A binder for this site has to satisfy two kinds of chemistry at once. The surface is built mostly from helices, and it offers a broad greasy patch of leucine, isoleucine, methionine, alanine, tryptophan and tyrosine side chains that gain from being shielded from water. Around that patch lie charged residues, arginines in one area and acids in another, and a binder that covers the grease must also answer those charges.

The target is the ANTAR domain-containing protein from Pedococcus bigeumensis; the sequence used may be one domain of it. Every structure and every effect on binding described here was computed, and none has been tested by experiment.

Target sequence: MRIMNDNRNGSAVSEGDRLIAMATGVLMAWLGMNAPRAEKCLRRIAALMETRPADLALYLVDLAEKEAAAVGRDRADSGDAER

The binder is a small protein of three helices.

Starting binder sequence: SEEERFQREMRRLARREARGESTPEERARLRRLQERFYAELTDDPAERRILERLMKPILARYAERED

Predicted starting complex, target first:
Amino acid sequence: MRIMNDNRNGSAVSEGDRLIAMATGVLMAWLGMNAPRAEKCLRRIAALMETRPADLALYLVDLAEKEAAAVGRDRADSGDAER
Amino acid sequence: SEEERFQREMRRLARREARGESTPEERARLRRLQERFYAELTDDPAERRILERLMKPILARYAERED
């Protein structure tokens, strides 16, 4: 068994970073925007509210979970067609 | 900066509307500021509509500041 203590702790990914990524994906789906645009919206709204993007992201993820449960199962067809 | 004043004024007016305290003039000013804010995010009316629906609860949740 090989034990690898590499760069895993070099950037202990915060929950905030995960929430921001998730919220960006939610906005992409709801708005039909690409990821850079959706993240810009997230950060612009957070700046307007004087809150951290991670705090706003948490709220959006929670809101999306209610909507996702209502939609049931959405196929994740994230543009895998190369042509 | 002017961007910070813009954001502060939007928050102030949104808080007053949420409390039922806004005057007609304040509501009209809020709408003008909102138009500018949304125009910087999207040109698509469908996207705008979704953003407006999302902004309502967001403003209510986070507009507790005194500024």

In the starting model, binder helix 1 ran along target residues Ala47, Leu48 and Glu50, helix 2 met Arg37, Cys41 and Arg44, and helix 3 crossed the greasy patch from Leu31 to Tyr59. Each variant below was built on the best design so far, and its mutations were kept only if it was predicted to bind better. Before reading each outcome, it is worth making a guess.

## Variant 1: Arg11His/Leu41Phe

Binder Arg11, on helix 1, formed a salt bridge with target Glu50 and a side-chain hydrogen bond to the backbone of Leu48. Binder Leu41, at the end of helix 2, packed against target Cys41 and Arg44. The model suggested that Arg11His/Leu41Phe left affinity for the target far lower than before. The modelled complex no longer settled into a reliable arrangement, so there were no new contacts to read. One likely factor is that histidine, shorter and mostly uncharged, was a poor substitute for arginine beside an acid.

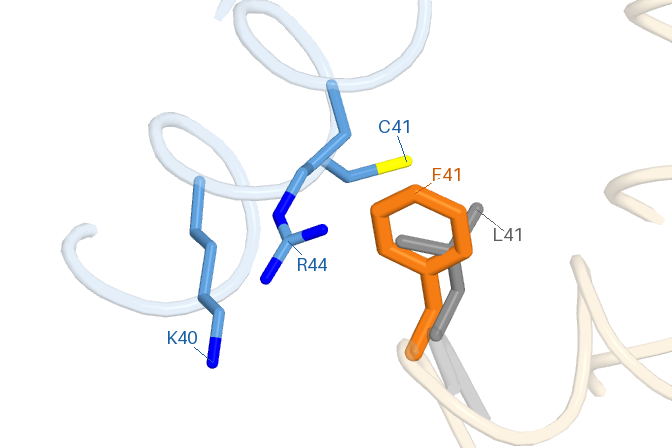
Leu41Phe on the binder, old side chain in gray and new one in orange, with target residues Lys40, Cys41 and Arg44 in blue. In every panel, a dashed line is a polar contact in that particular model; the text goes by what most predictions agree on, which may be fewer bonds.

## Variant 2: Glu3Thr/Arg11Glu/Leu54Phe

Binder Glu3, near the start of helix 1, paired with target Arg44. Arg11 still held Glu50 and Leu48, and Leu54, on helix 3, lay against target Trp30. With Glu3Thr/Arg11Glu/Leu54Phe introduced, the predicted verdict for binding was a severe impairment. Again no dependable pose emerged. Arg11Glu probably hurt, since it set one negative charge near another, Glu50, while Glu3Thr gave up the charge facing Arg44.

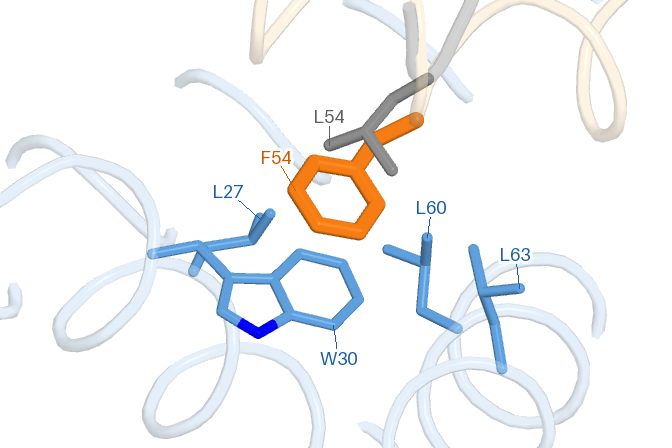
Leu54Phe laid onto the earlier design's pose, near target residues Leu27, Trp30, Leu60 and Leu63.

## Variant 3: Glu3Ala/Phe37Leu/Leu54Val

This variant removed the same Glu3 charge, this time with alanine, and trimmed two greasy residues. Binder Phe37, on helix 2, packed on target Ile45 and Leu48; Leu54 again covered Trp30. In the Glu3Ala/Phe37Leu/Leu54Val variant, the binder's predicted hold on the target was much weaker. The model could not place the binder with confidence. All three mutations took away something useful, a charge or greasy bulk, and the loss could not be assigned to any one of them.

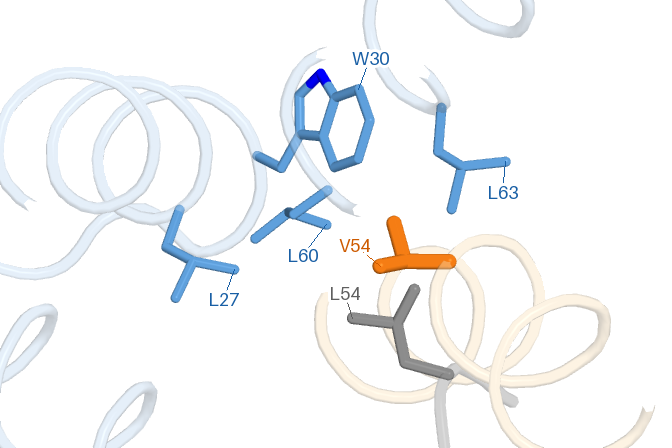
Leu54Val on the binder, with target residues Leu27, Trp30, Leu60 and Leu63.

## Variant 4: Gln7Phe/Glu52Ala/Tyr62Phe

Binder Gln7, on helix 1, lay against target Ala47 and Leu48. Glu52, on helix 3, had no lasting contact with the target, and Tyr62, near the end of the same helix, packed on target Met49 and Thr51. Carrying Gln7Phe/Glu52Ala/Tyr62Phe, the binder was predicted to bind the target more readily, and all three mutations were carried forward. Phe7 covered the same two residues as Gln7 had, while Phe62 kept Met49 but lost its contact with Thr51. A plausible reason is that phenylalanine, being greasier than glutamine, suited Ala47 and Leu48 better.

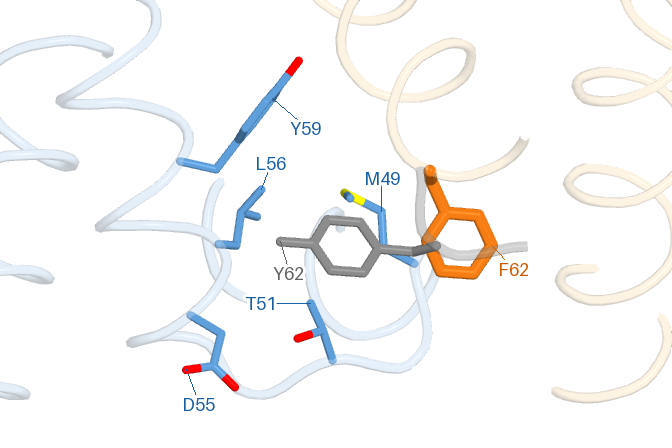
Tyr62Phe on the binder, with target residues Met49, Thr51, Asp55, Leu56 and Tyr59.

## Variant 5: Ile58Met/Arg61Leu

Binder Ile58, on helix 3, sat deep in the greasy patch, touching target Ile45, Leu56, Tyr59 and Leu60. Arg61, one turn further along, packed on Tyr59. Ile58Met/Arg61Leu probably left the binder holding the target far less tightly, according to the prediction. No trustworthy pose came back. Both replacements were greasy, so a simple loss of greasiness does not explain the result; flexible methionine may have filled the space of compact isoleucine poorly.

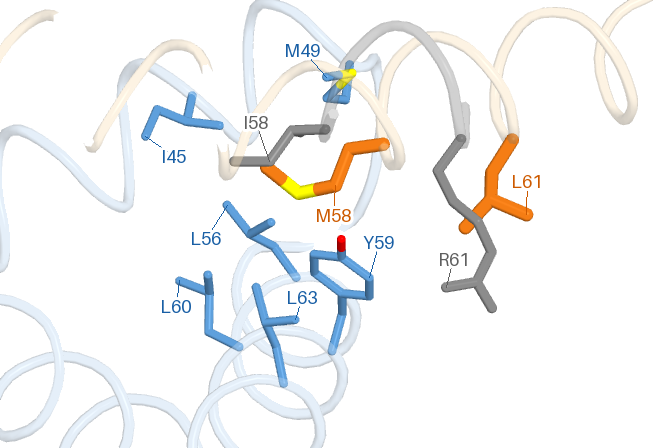
Ile58Met and Arg61Leu on the binder, with target residues Ile45, Met49, Leu56, Tyr59, Leu60 and Leu63.

## Variant 6: Arg53Lys/Met55Asp

Binder Arg53, on helix 3, made no steady contact with the target. Met55, on the same helix, packed on target Ile45. The Arg53Lys/Met55Asp variant was predicted to bind the target much less tightly than the best design so far. The model lost its confident placement of the binder. The likelier culprit was Met55Asp, which put a charged side chain where a greasy one had met isoleucine.

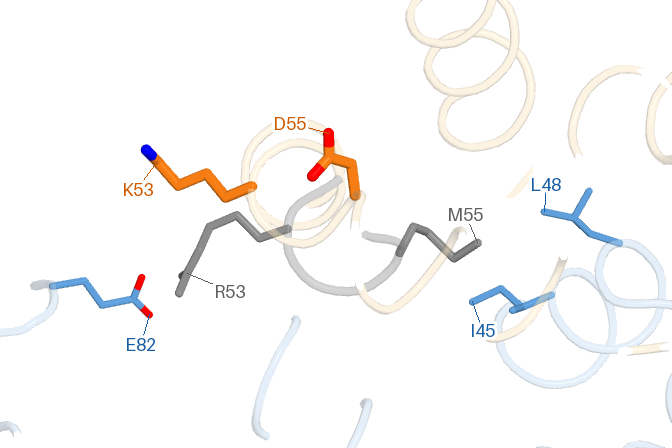
Arg53Lys and Met55Asp laid onto the earlier design's pose, near target residues Ile45, Leu48 and Glu82.

## Variant 7: Phe37Gly/Glu47Asp

Binder Phe37 now packed on target Arg44, Ile45 and Leu48. Glu47, at the start of helix 3, formed a salt bridge with target Arg37 and also touched Met33. The model suggested that Phe37Gly/Glu47Asp left affinity for the target far lower than before. No firm pose remained. Glycine has no side chain with which to cover the greasy residues, a probable cause; aspartate kept the charge of Glu47 but on a shorter arm.

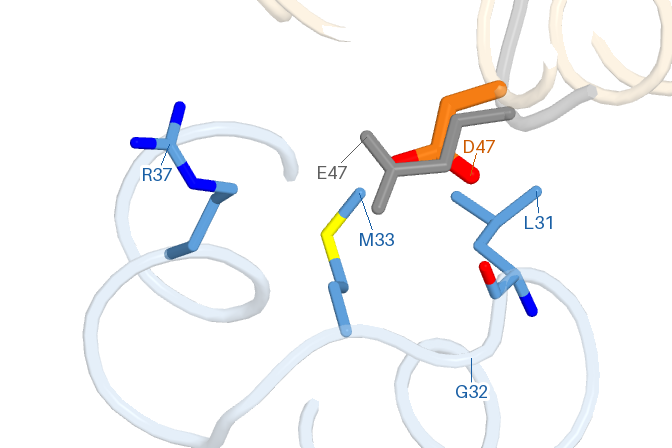
Glu47Asp on the binder, with target residues Leu31, Gly32, Met33 and Arg37.

## Variant 8: Phe7Trp/Arg11Tyr/Leu41Glu

Phe7, gained earlier, packed on target Ala47 and Leu48. Arg11 held Glu50 and the Leu48 backbone and also lay against Met49. Leu41 packed on Cys41 and Arg44, while its own backbone was hydrogen-bonded to Arg37. With Phe7Trp/Arg11Tyr/Leu41Glu introduced, the predicted verdict was a severe impairment. The modelled complex did not hold together well enough to show new contacts. Arg11Tyr removed the positive charge opposite Glu50, which probably contributed, though the shares of the three mutations remain unknown.

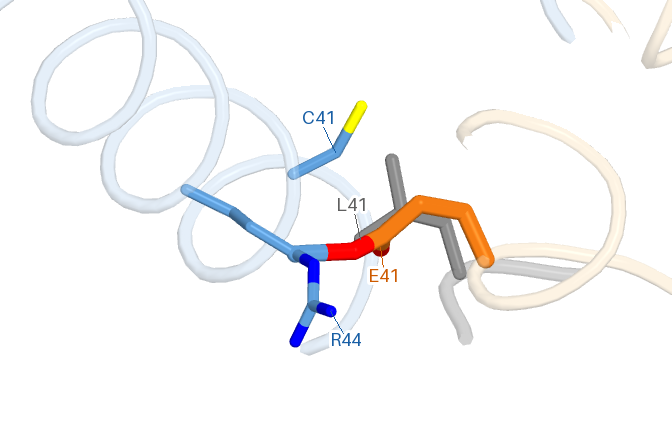
Leu41Glu on the binder, with target residues Cys41 and Arg44.

## Variant 9: Glu47Lys/Leu51Pro

Glu47 still bridged to target Arg37 and touched Met33. Leu51, one turn along helix 3, packed on target Leu31. In the Glu47Lys/Leu51Pro variant, the binder's predicted hold on the target was much weaker. The model gave no arrangement worth trusting. Two problems were likely: lysine set a positive charge against Arg37, and proline tends to break a helix when placed within one.

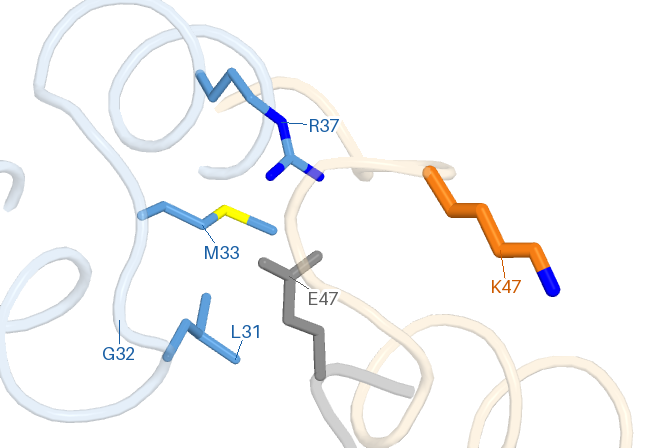
Glu47Lys laid onto the earlier design's pose, near target residues Leu31, Gly32, Met33 and Arg37.

## Variant 10: Glu3Tyr/Arg53Lys

Glu3 kept its salt bridge with target Arg44, and Arg53 still had no steady partner on the target. Carrying Glu3Tyr/Arg53Lys, the binder was predicted to bind the target far less readily. Its pose became uncertain. Tyrosine could not replace the negative charge facing Arg44, a likely part of the loss; nothing in the contacts showed what Arg53Lys did.

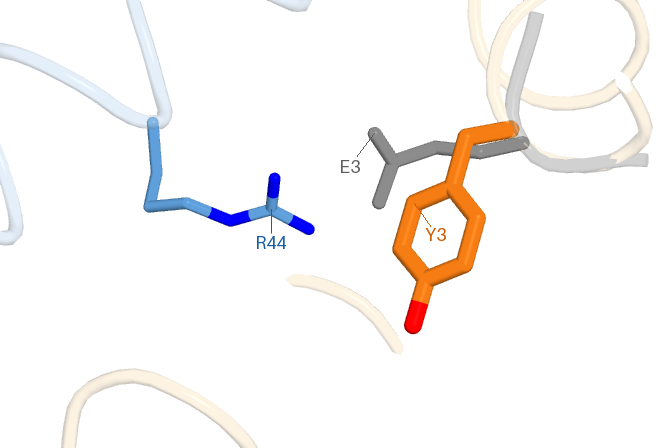
Glu3Tyr laid onto the earlier design's pose, near target residue Arg44.

## Variant 11: Glu3Arg/Glu47Gln/Leu59Ile

Two acids changed together here: Glu3, paired with target Arg44, and Glu47, paired with Arg37. Leu59, late in helix 3, made only slight contact with target Leu48. Glu3Arg/Glu47Gln/Leu59Ile probably left the binder holding the target less tightly, by the model's estimate. This time the pose was readable. Arg3 had no steady contact, Gln47 hydrogen-bonded to the backbone of Leu31 and packed on Leu31 and Met33, and Ile59 reached Met49. Binder Ile50 lost its contact with Trp30. The new contacts apparently did not make up for two lost salt bridges.

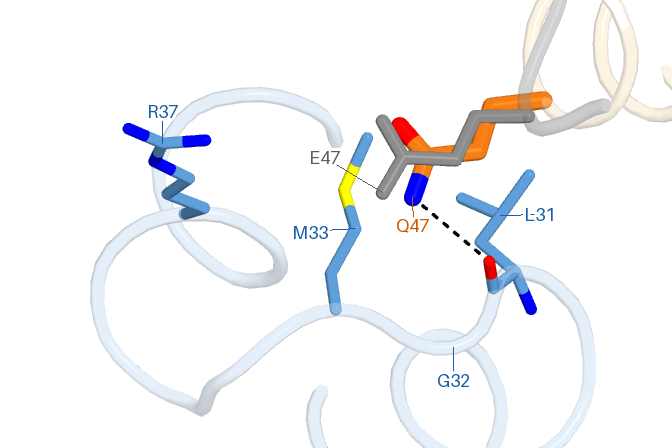
Glu47Gln on the binder, with target residues Leu31, Gly32, Met33 and Arg37.

## Variant 12: Phe7Tyr/Arg11Glu/Met55Leu

Phe7 covered target Ala47 and Leu48, Arg11 paired with Glu50, and Met55 packed on Ile45. The Phe7Tyr/Arg11Glu/Met55Leu variant was predicted to bind the target much less tightly than the best design so far. No confident placement survived. As before, Arg11Glu probably brought like charges together at Glu50. Any effect of the gentler Met55Leu was hidden by its companions.

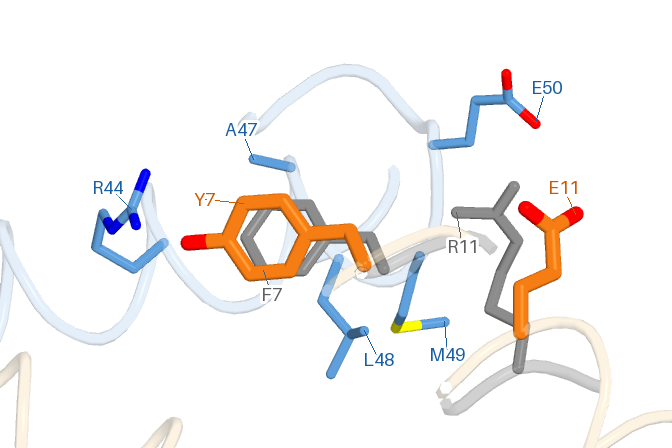
Phe7Tyr and Arg11Glu laid onto the earlier design's pose, near target residues Arg44, Ala47, Leu48, Met49 and Glu50.

## Variant 13: Met10Ile/Leu59Phe

Binder Met10, on helix 1, packed on target Leu48. Leu59, on helix 3, just grazed the same residue. The model suggested that Met10Ile/Leu59Phe left affinity for the target higher than before, and both mutations were carried forward. Ile10 kept its place on Leu48, while Phe59 packed on both Leu48 and Met49. Ile50 lost its contact with Trp30. The larger greasy surface of Phe59 may account for the gain, though Met10Ile was not tested apart from it.

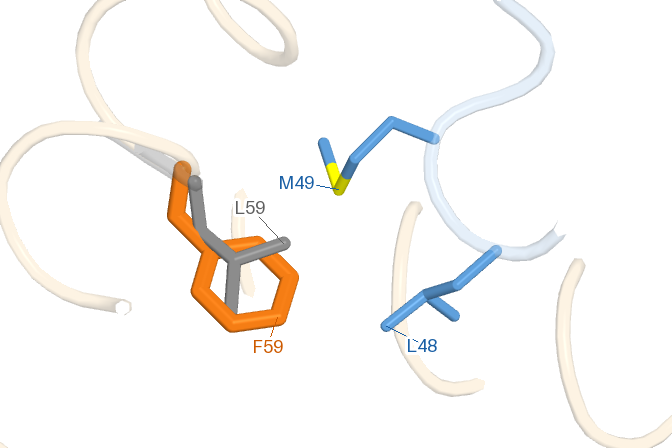
Leu59Phe on the binder, with target residues Leu48 and Met49.

## Variant 14: Gln34Ala/Thr42Ser

Binder Gln34, on helix 2, had no steady contact with the target. Thr42, in the loop after that helix, packed on target Met33 and hydrogen-bonded to Arg37. With Gln34Ala/Thr42Ser introduced, the predicted verdict was an improvement, and both mutations were kept. The contacts do not explain it. Ala34 still touched nothing steadily, Ser42 had only faint contact with Met33 and Arg37, and elsewhere the Pro57 backbone lost a hydrogen bond to Tyr59 and Ile58 lost Met49.

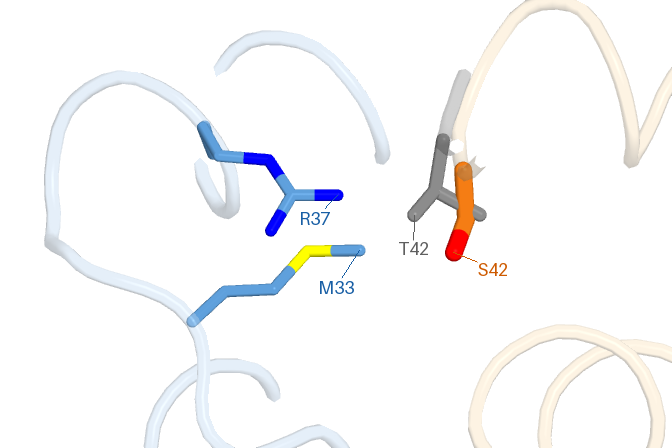
Thr42Ser on the binder, with target residues Met33 and Arg37.

## Variant 15: Glu3Gln/Leu41Met

Glu3 held target Arg44 by its salt bridge. Leu41 packed on Cys41 and Arg44, with its backbone hydrogen-bonded to Arg37. In the Glu3Gln/Leu41Met variant, the binder's predicted hold on the target was weaker. Met41 kept all of the old contacts and added Ile45, whereas Gln3 had no steady contact. The loss therefore more likely came from Glu3Gln, which removed the charge facing Arg44.

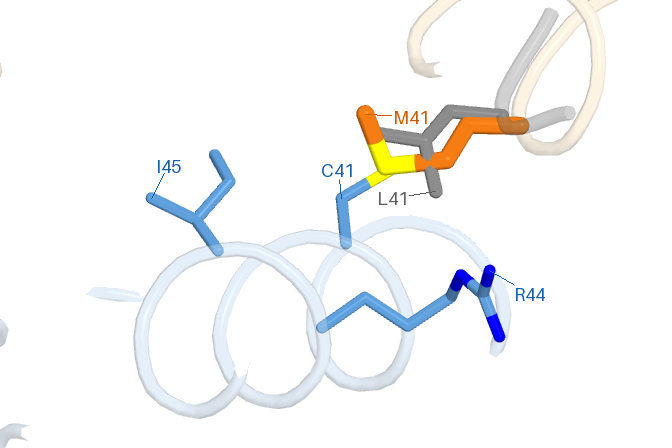
Leu41Met on the binder, with target residues Cys41, Arg44 and Ile45.

## Variant 16: Phe7Val/Arg61Met

Phe7 packed on target Ala47 and Leu48, and Arg61 on Tyr59. Carrying Phe7Val/Arg61Met, the binder was predicted to bind the target far less readily. Val7 reached only Leu48, and Met61 stayed on Tyr59. Phe59 gained Leu48, but Ile58 lost Ile45 and Leu56. Valine was probably too small to cover what phenylalanine had covered.

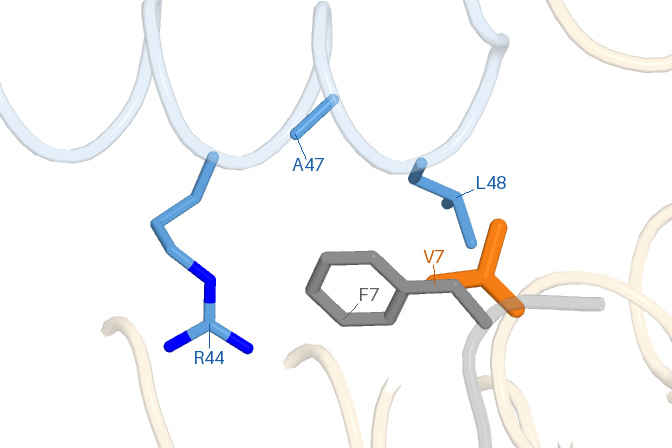
Phe7Val on the binder, with target residues Arg44, Ala47 and Leu48.

## Variant 17: Ile58Trp/Phe62Leu

Ile58 touched target Ile45, Leu56, Tyr59 and Leu60, and Phe62 packed on Met49, Thr51, Leu56 and Tyr59. Ile58Trp/Phe62Leu probably left the binder holding the target far less tightly, by prediction. Trp58 gained Met49 but gave up Ile45 and Leu60, and Leu62 kept only Met49. Phe59 picked up Leu48, while Glu47 lost Met33. The smaller Leu62 likely covered less of the patch, and Trp58 may have been too bulky for its place.

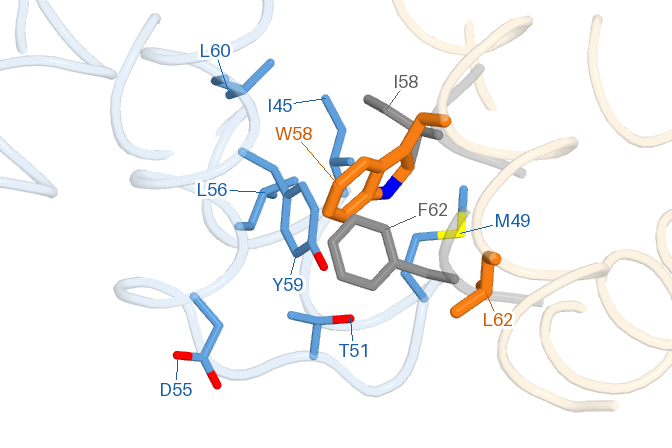
Ile58Trp and Phe62Leu on the binder, with target residues Ile45, Met49, Thr51, Asp55, Leu56, Tyr59 and Leu60.

## Variant 18: Glu3Ile/Phe7Asn/Ala63Arg

Glu3 paired with target Arg44, Phe7 covered Ala47 and Leu48, and Ala63, near the end of helix 3, brushed Met49. The Glu3Ile/Phe7Asn/Ala63Arg variant was predicted to bind the target much less tightly than the best design so far. No reliable pose was found. Ile3 lacked the charge for Arg44, and polar Asn7 was a poor match for a greasy surface, so both probably contributed.

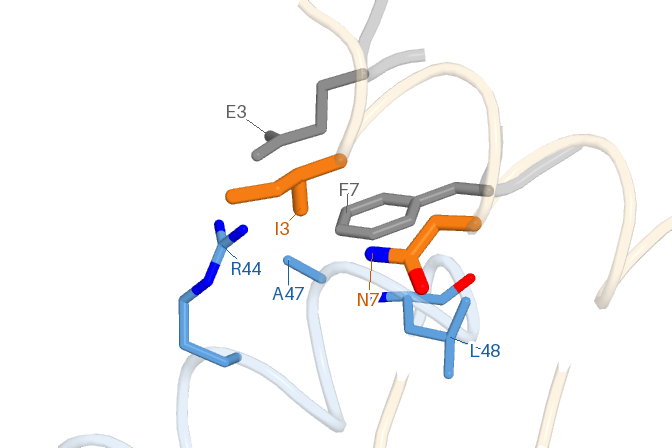
Glu3Ile and Phe7Asn laid onto the earlier design's pose, near target residues Arg44, Ala47 and Leu48.

## The final design and what this target wants

The overall best was the design from variant 14, carrying Gln7Phe, Met10Ile, Gln34Ala, Thr42Ser, Glu52Ala, Leu59Phe and Tyr62Phe. It was predicted to bind far better than the starting binder.

Final binder sequence: SEEERFFREIRRLARREARGESTPEERARLRRLAERFYAELSDDPAERRILARLMKPIFARFAERED

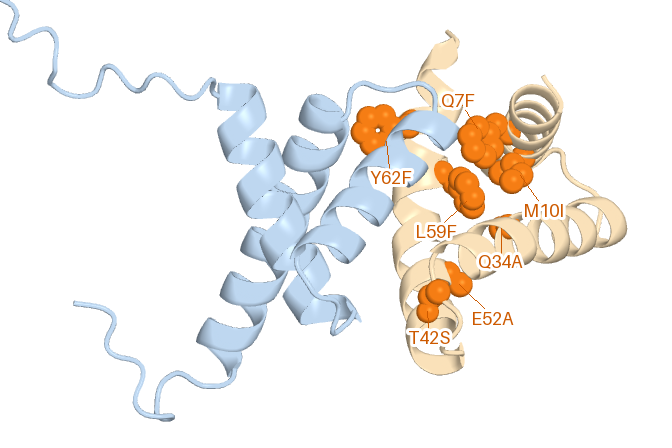
The whole final complex, target in pale blue and binder in pale orange, with the side chains that differ from the start shown as orange spheres.

The predictions favor a binder that matches the target's charges at the edges and covers its greasy patch in between. Mutations always came in groups, so each lesson about a single position is tentative.

For the charges, they favor an acid at binder position 3 facing target Arg44, a glutamate at 47 facing Arg37, and an arginine at 11 facing Glu50. Every variant that changed one of these did worse, including the one that merely shortened Glu47 to aspartate. Reversing a charge here looks especially unwise.

For the greasy patch, they favor phenylalanine at 7 over Ala47 and Leu48, and at 62 over Met49, Leu56 and Tyr59. At 7, tryptophan, tyrosine, valine and asparagine all appeared in losing variants, so neither greasiness nor an aromatic ring seems enough by itself. Phenylalanine at 59 came with a gain, whereas isoleucine there appeared in a losing group. Phe37, Leu51, Leu54, Met55 and Ile58 are best left as they are, since no variant that altered them was predicted to improve binding. Leu41 also seems worth keeping, although methionine there preserved its contacts.

What to avoid, then, is a polar or charged side chain pressed against the greasy patch, a proline within helix 3, and the loss of a charge that already has a partner. The gain with Gln34Ala/Thr42Ser is a reminder that contacts alone do not explain every prediction.